A phenylalanine sits on a loop of the target, right beside a tryptophan, offering a binder a broad, greasy ring to gather around. The target is the C-terminal domain of an Activator of Hsp90 ATPase homologue 1/2-like protein from the Rhizobium/Agrobacterium group, and the binder is a 91-residue helical minibinder.

The target sequence: MGAKGLGMAFSIRVDKLIQAPISRVYKAFLDEQAVVQWMQRKDFTCQPLHFDGREGGGYRIRFSSTTSDLSYVMIGEFDELVLNERIRYTERMDDPFWTARVETVIQLKPTARGTDLSIVQSGIPDTVSQEGVRLAWDECLRQLACLVEQLTESLHARTR

The starting binder: RDRDRDRDRDRNRRRRRRLIDLILDLMEILKDNFSSLSSDEREKLKKQLFKYVKEFRALVLDDDDDLDDEERRFRPLVTDAAYYASRVPSR

Co-folded model of the target and the binder:
């Protein structure tokens, strides 16, 4: 039991219907400006140090607490990009104490009402609350939905 | 002679072991009681966790040669706690 609680990992799944075209939703995961915006949290800011949203590319994003001096960098790699269908990426903390490798698989499916989004994130350290991670994704995906559902009008205005 | 340094190493070792226990306790509380805690309680516990993690990291970095095998197994708590705090909102 004790050894099982340290060094173990878990997975979660989150689903959301986003009322926006599938191409818009897909691009929001690979665009630096969009990612920074929908990943914002009240108690942590994110600052991209590097972002290359192409297969074989990746990112370095600094997360900083707004209520303490805690700060760290996440490094991501985009392992598989299937246009308007699937994004697979892996990430780790840029820290010698970090041992986990977290994988996120995003699946997109077009529907009559927009896009069905499914996210499976695995390899999360078992010391971390499953319920807490789910709530973080729910918040981020709410922000993503707001962003891409609003962007439709903005982009149509700019195509001229 | 290095007697003051020996006392410092003993103090640091005792503190490292206490910090491991405190960090594990706080992470267990946050993990097992997440939904029953209020947003204010979560924020307070996360701030306390960050303070302990920061102190533990500093001691581990200063005393790297003095860590026993058990303490080395707990080094990932430094980053697990940070990951938790940044990925799991207080609200």
């Amino acid at each position: 039991m004790g050894a099982k609680g340290l060094g173990m990992a878990f997975s979660i799944r989150v689903d959301k219907l986003i009322q926006a075209p599938i191409s818009r939703v897909y691009k929001a995961f690979l665009d630096e400006q969009a990612v920074v915006q929908w990943m914002q949290r009240k108690d942590f800011t994110c600052q991209p140090l590097h972002f290359d949203g192409r297969e074989g590319g990746g990112y370095r994003i600094r997360f900083s607490s707004t209520t303490s001096d805690l700060s760290y960098v996440m490094i991501g790699e985009f392992d598989e990009l299937v246009l308007n269908e699937r994004i697979r990426y892996t990430e780790r903390m840029d820290d010698p104490f970090w041992t986990a490798r977290v994988e996120t698989v995003i699946q997109l499916k077009p529907t009559a009402r927009g896009t069905d989004l499914s996210i499976v994130q695995s390899g999360i350290p078992d010391t971390v609350s499953q319920e807490g991670v789910r709530l973080a994704w729910d918040e981020c995906l709410r922000q993503l939905a707001c962003l891409v559902e609003q962007l439709t009008e903005s982009l149509h205005a700019r195509t001229r | 002679r290095d007697r003051d340094r020996d006392r410092d190493r003993d103090r640091n070792r005792r503190r490292r072991r206490r910090l491991i226990d405190l960090i594990l306790d706080l992470m267990e509380i946050l993990k097992d009681n997440f939904s029953s805690l209020s947003s204010d309680e979560r924020e307070k516990l996360k701030k306390q966790l960050f303070k302990y993690v920061k102190e533990f990291r500093a001691l581990v970095l200063d005393d790297d040669d003095d860590l026993d095998d058990e303490e080395r197994r707990f080094r990932p708590l430094v980053t697990d706690a940070a990951y938790y705090a940044s990925r799991v909102p207080s609200r």

That phenylalanine is F97, and the binder's second and third helices meet around it. The third helix continues across the target's strands, while the first lies against the stretch from D126 to L135. Every structure and binding change here comes from a computer model judging predicted interfaces, and none is measured.

## Leucine at 84

What happens when Y84L trades a ring on the binder's third helix for a branched chain? Predicted affinity stays about the same. The tyrosine rests against the target's V128 and S129, and leucine keeps only V128. The tyrosine's ring and hydroxyl seem to add little in this pose. The starting design stays.

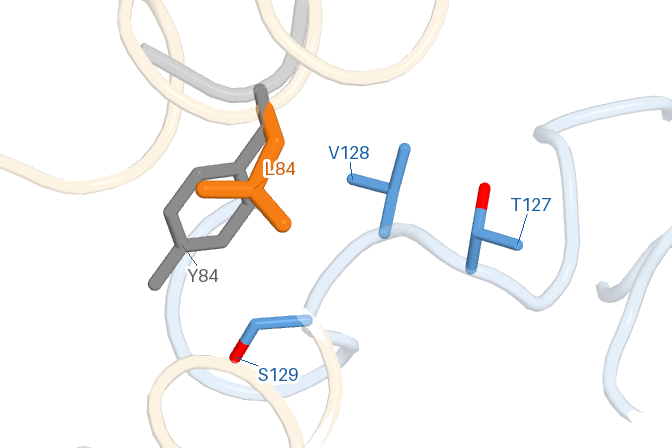
Y84L near the target's T127, V128 and S129, with the old side chain in gray, the new one in orange and target residues in blue. The close-ups each come from a single predicted structure, whose polar contacts are dashed; the text follows the consensus of the predictions, so the two can differ.

## Rings at 84 and 85

What about the neighboring swaps Y84F+A85Y? The modelled interaction gets stronger, and this mutant becomes the best design so far.

Without the hydroxyl, residue 84 leaves the target's S129 and settles among W98, I124, P125 and V128, a hydrophobic patch that suits a plain ring. Alanine 85 only grazes the target, whereas tyrosine lies against S129 and hydrogen-bonds to its backbone. Some polar contacts disappear, including the hydrogen bond from the binder's D80 to the target's T127. Since the swaps arrive together, neither can take the credit alone.

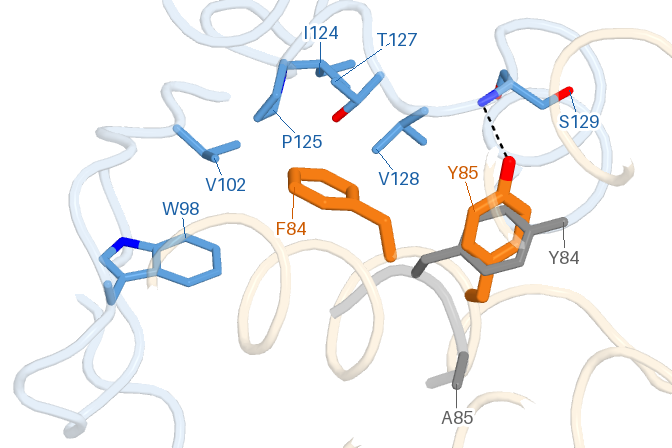
Y84F+A85Y, with target residues including W98, I124, P125, V128 and S129.

## Alanine at 60

How does the second helix respond to V60A? Predicted affinity falls, so the valine stays. It leans on the target's F97, which alanine cannot steadily reach, and the binder's V78 loses its hold on that ring too. The likely cost is a thinner hydrophobic cover over F97.

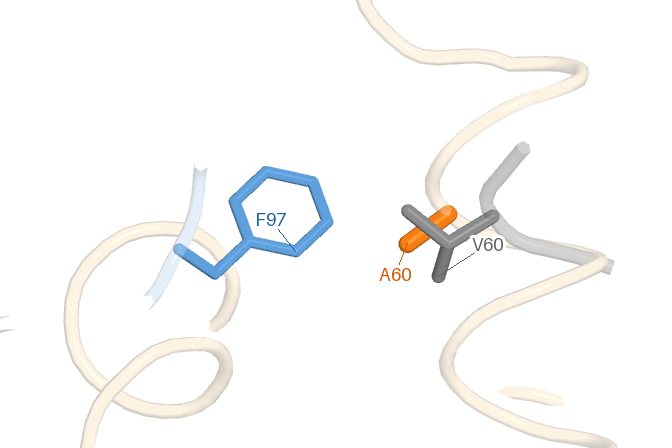
V60A beside the target's F97.

## Alanine at 80

And what does D80A do on the third helix? Predicted affinity rises, and the swap joins the best design so far.

Both side chains touch the target's P125, but the aspartate has already lost its hydrogen bond to T127. Holding a charge against a nonpolar surface costs it water, and alanine probably avoids that price while also favoring a helix. Elsewhere, the binder's F84 reaches the target's V102, and its R87 hydrogen-bonds to the backbone of M39.

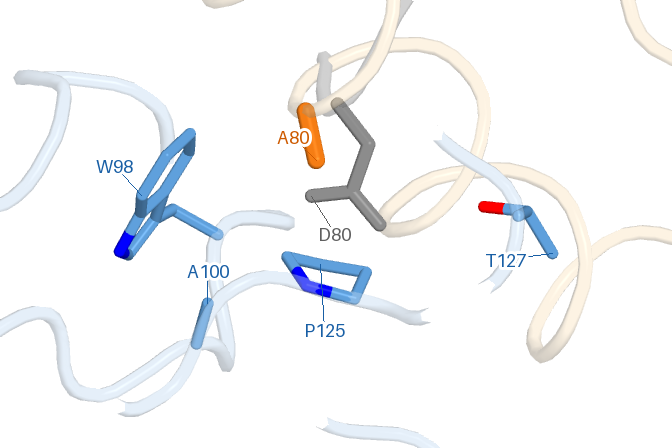
D80A among the target's W98, A100, P125 and T127.

## Threonine at 34

What follows from F34T on the first helix? The modelled interaction gets far weaker, and the swap is dropped. Phenylalanine spreads over the target's S129, E131, G132 and L135, where glycine's lack of a side chain lets a flat ring come close. Small, polar threonine presumably cannot cover that surface, though the mutant has no reliable predicted pose to confirm it.

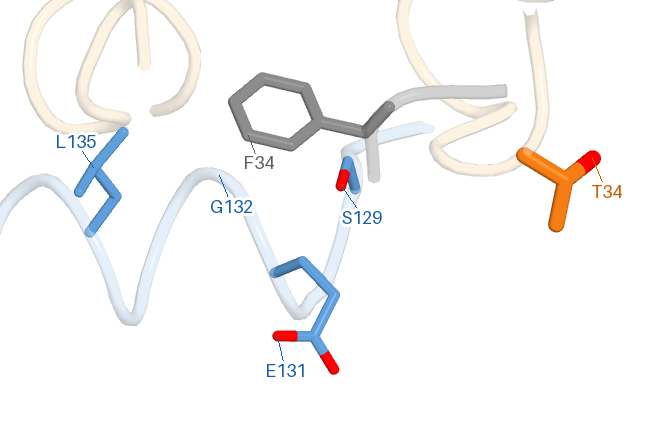
F34T laid onto the earlier design's pose, by the target's S129, E131, G132 and L135.

## Histidine at 34, glutamate at 87

How does the pair F34H+R87E fare? Predicted affinity drops sharply, and neither swap is kept. Again the model cannot place the binder with confidence.

Histidine is smaller and more polar than the phenylalanine that covers the target's G132 and L135. On the third helix, R87 lies along the target's M39 and F63 and hydrogen-bonds to the backbone of M39. Glutamate might look attractive with the target's R41 nearby, but it is shorter and its side chain cannot donate that bond. Either swap, or both, could be responsible.

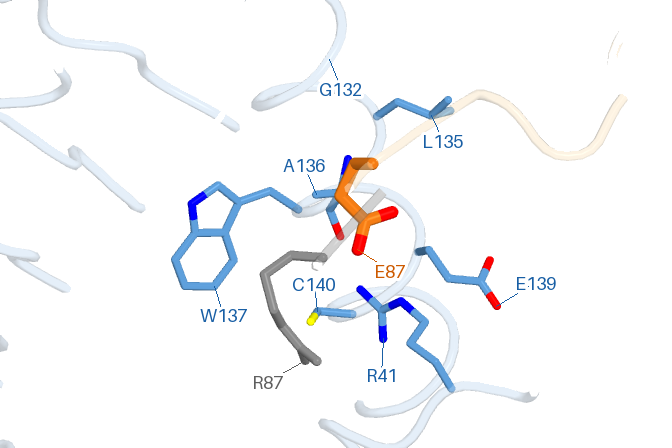
R87E laid onto the earlier design's pose, with target residues including R41, L135, A136 and E139.

## Valine at 89

What is the effect of P89V, in the binder's tail? The modelled interaction weakens greatly, so proline remains. It touches the target's L135 and E139, while valine keeps only E139. On either side, the binder's R87 and S90 lose hydrogen bonds to the target's M39 and D43. Proline restricts the backbone, so it may be holding this whole stretch in position.

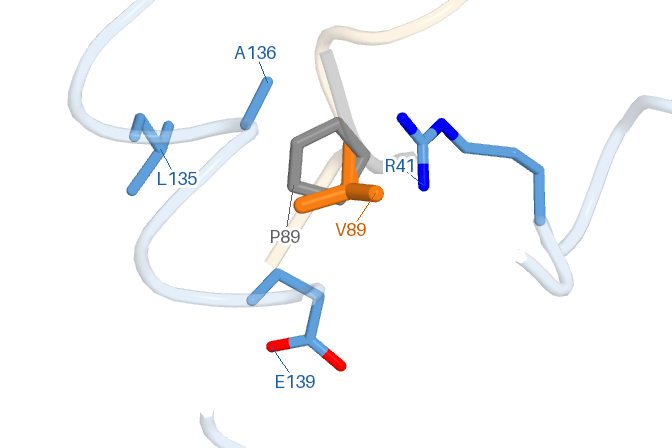
P89V near the target's R41, L135, A136 and E139.

## Tyrosine at 77

What does a larger side chain do in L77Y? Predicted affinity falls, and the swap is set aside. Leucine just brushes the target's T127, and tyrosine finds L6 instead. Further along the third helix, though, T79 loses the target's D95, Y83 loses W98, and R87 loses its bond to M39. The ring may buy an outlying contact by unsettling more central ones.

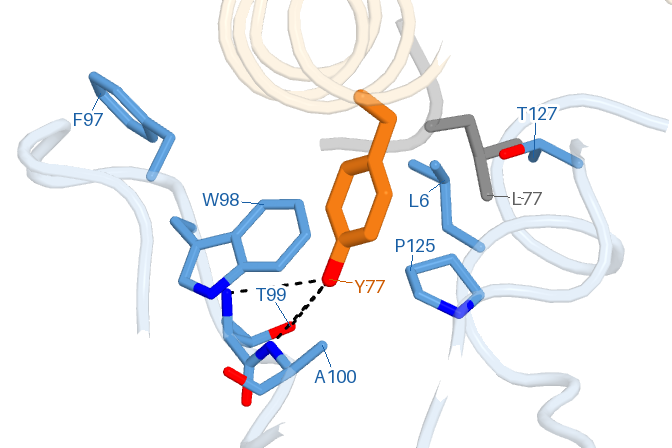
L77Y with target residues including L6, F97, W98 and T127.

## Valine at 79

Does T79V, which replaces a hydroxyl with a methyl, change anything? The modelled interaction strengthens, making this the best design so far.

Threonine sits against the target's M93, D95 and W98, having lost its original hydrogen bond to the backbone of F97. Valine has nearly the same shape and nestles against M93, F97 and W98. A nonpolar group of that size probably suits these sulfur-containing and aromatic neighbors better than a hydroxyl with no target partner.

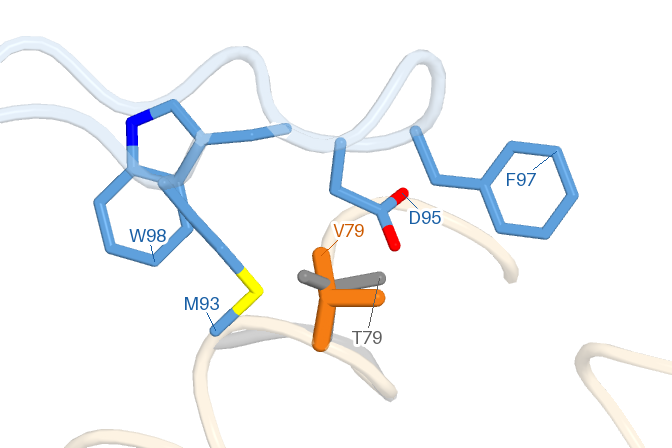
T79V among the target's M93, D95, F97 and W98.

## Isoleucine at 84

How does F84I compare? Predicted affinity falls steeply, and phenylalanine stays. The ring reaches the target's V102, I124 and V128, whereas isoleucine touches P125 and V128 and gives up V102 and I124. Leucine matched tyrosine earlier, but neither of those reached these residues. Together, the mutants suggest that this patch rewards the reach and shape of a ring without a hydroxyl.

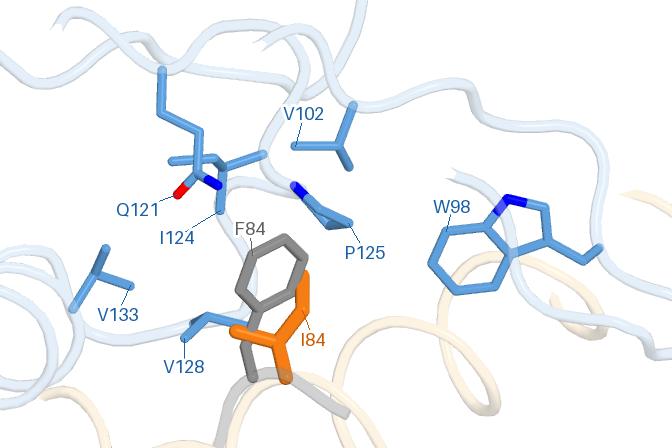
F84I with target residues including V102, I124, P125 and V128.

## Methionine at 82

What comes of lengthening a third-helix side chain with A82M? Predicted affinity hardly moves, and alanine is retained. It only skims the target's L70 and Y72, while methionine presses against both and M93 as well. The binder's R57 meanwhile loses a hydrogen bond to the backbone of the target's S71. Gains and losses may cancel here.

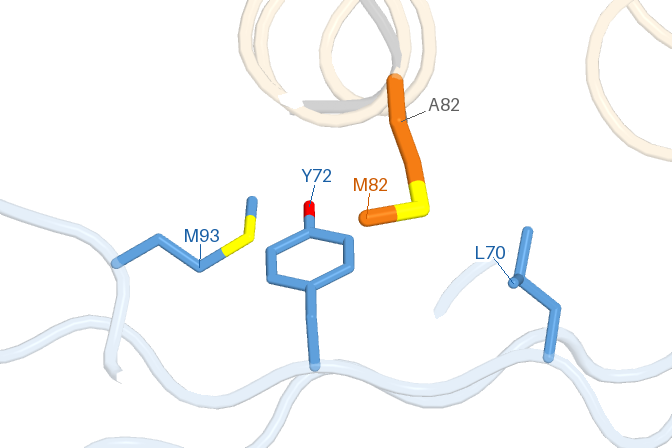
A82M beside the target's L70, Y72 and M93.

## Arginine at 76

What about P76R, early in the third helix? The modelled interaction gets weaker, so the swap is left behind. Both residues touch the target's T99, and the mutant even adds contacts elsewhere, so the contacts do not explain the result. Proline's rigidity may help set the local backbone shape.

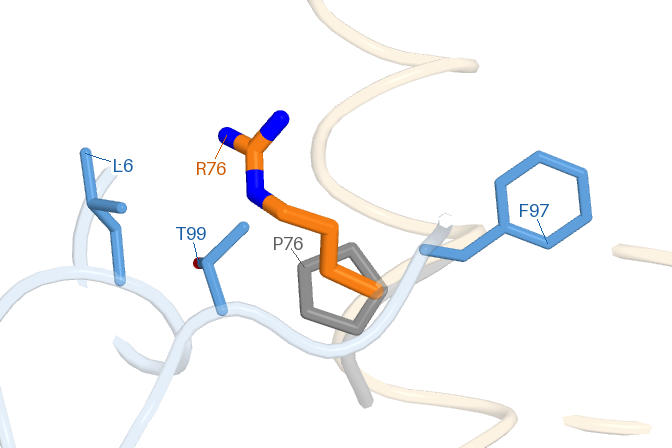
P76R near the target's L6, F97 and T99.

## Glutamine at 54

What happens when K54Q removes a charge from the second helix? Predicted affinity is essentially unchanged, and lysine stays. Both side chains lie against the target's D69 and L70. The lysine's salt bridge to D69 comes and goes between mutants and is absent from the best design so far, so there may be little to lose.

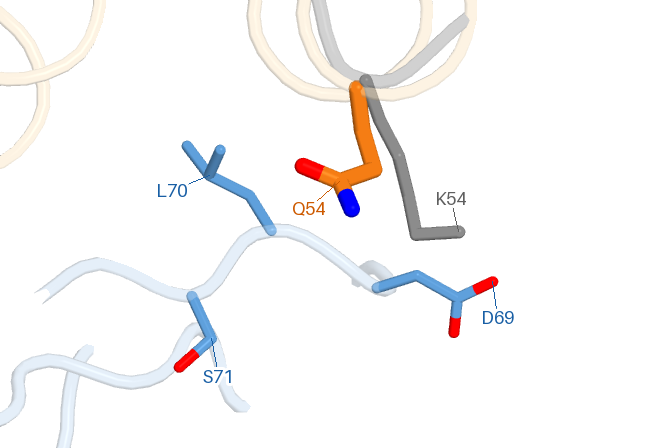
K54Q alongside the target's D69, L70 and S71.

## Lysine at 57

Does R57K, one positive residue for another, make a difference? The modelled interaction holds level, and the swap is not adopted. Lysine preserves arginine's salt bridge to the target's D95 and trades a hydrogen bond to the S71 backbone for contact with F97. Either residue appears to serve.

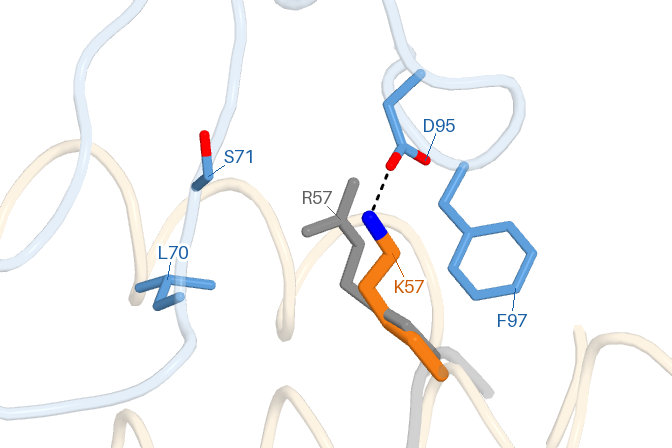
R57K with the target's L70, S71, D95 and F97.

## Phenylalanine at 79

How does the site take V79F? Predicted affinity drops a long way, so valine remains. The ring touches the same target residues, M93, F97 and W98, but the binder's R87, two turns along, loses contact with M39 and R41. The extra bulk may shift the helix, which would mean this spot favors a side chain that is compact as well as nonpolar.

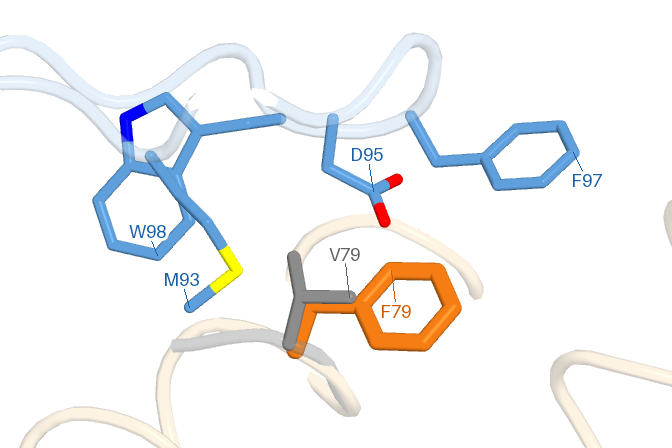
V79F among the target's M93, D95, F97 and W98.

## Glutamate at 73

What does the charge reversal R73E do on the third helix? It leaves predicted affinity about where it was, and arginine stays. The arginine touches L6, near the target's N-terminus, while glutamate finds no lasting partner. That outlying contact seems dispensable.

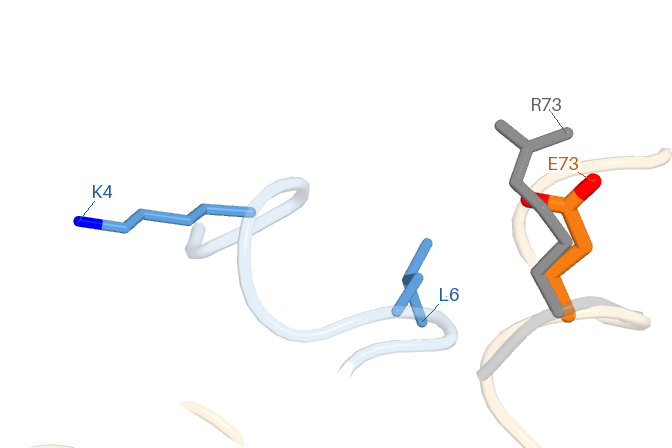
R73E near the target's K4 and L6.

## Lysine at 43

And the opposite reversal, E43K, on the second helix? The modelled interaction shows no real change, and glutamate is kept. In the starting design, it lies close to the target's own D43, a possible repulsion. In the best design so far it makes no steady contact, and neither does lysine, which probably explains why its charge matters so little.

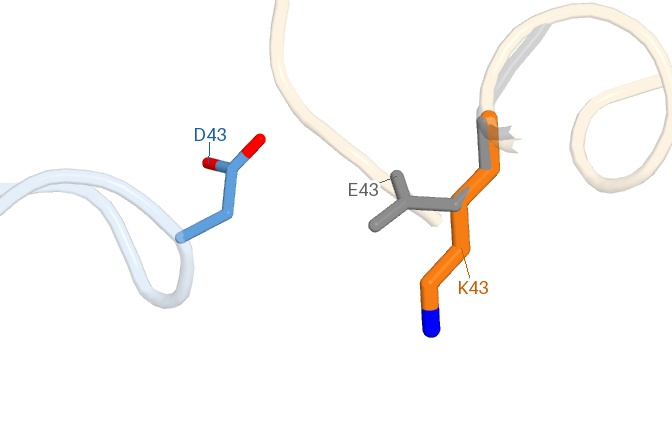
E43K near the target's D43.

## What this target wants

The best design overall carries T79V+D80A+Y84F+A85Y, all on the third helix. Its modelled interaction is far stronger than the starting design's, and its pose is predicted with confidence.

The final sequence: RDRDRDRDRDRNRRRRRRLIDLILDLMEILKDNFSSLSSDEREKLKKQLFKYVKEFRALVLDDDDDLDDEERRFRPLVVAAAYFYSRVPSR

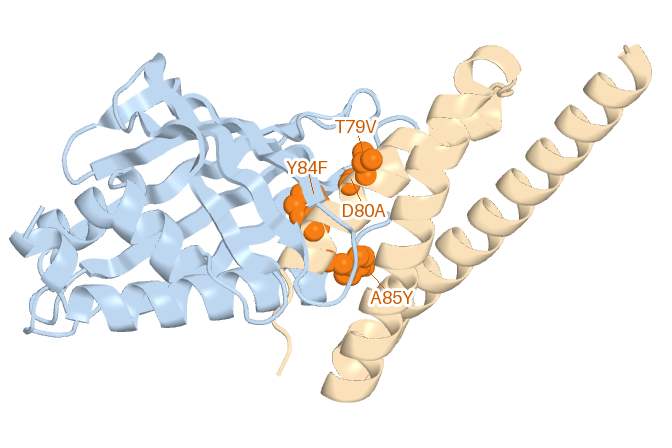
The final complex, with the target in pale blue, the binder in pale orange and the side chains that differ from the start as orange spheres.

The predictions favor hydrophobic side chains sized to each patch. On the binder, that means a compact valine at 79 against the target's M93, F97 and W98, valine at 60 to help cover F97, and a small, uncharged residue at 80 beside P125. Phenylalanine is favored at 84, reaching V102 and I124, and at 34, lying over G132 and L135.

The predictions also favor keeping prolines at binder positions 76 and 89. Tyrosine 85 and arginine 87 both hydrogen-bond to the target's backbone and look worth retaining, though neither is tested alone. The swaps at 43, 54, 57, 73 and 82 make little predicted difference.

In these models, the things to avoid are bulky rings at 77 or 79, smaller side chains in place of F34, V60 or F84, and polar groups held against the target's hydrophobic surface without a partner.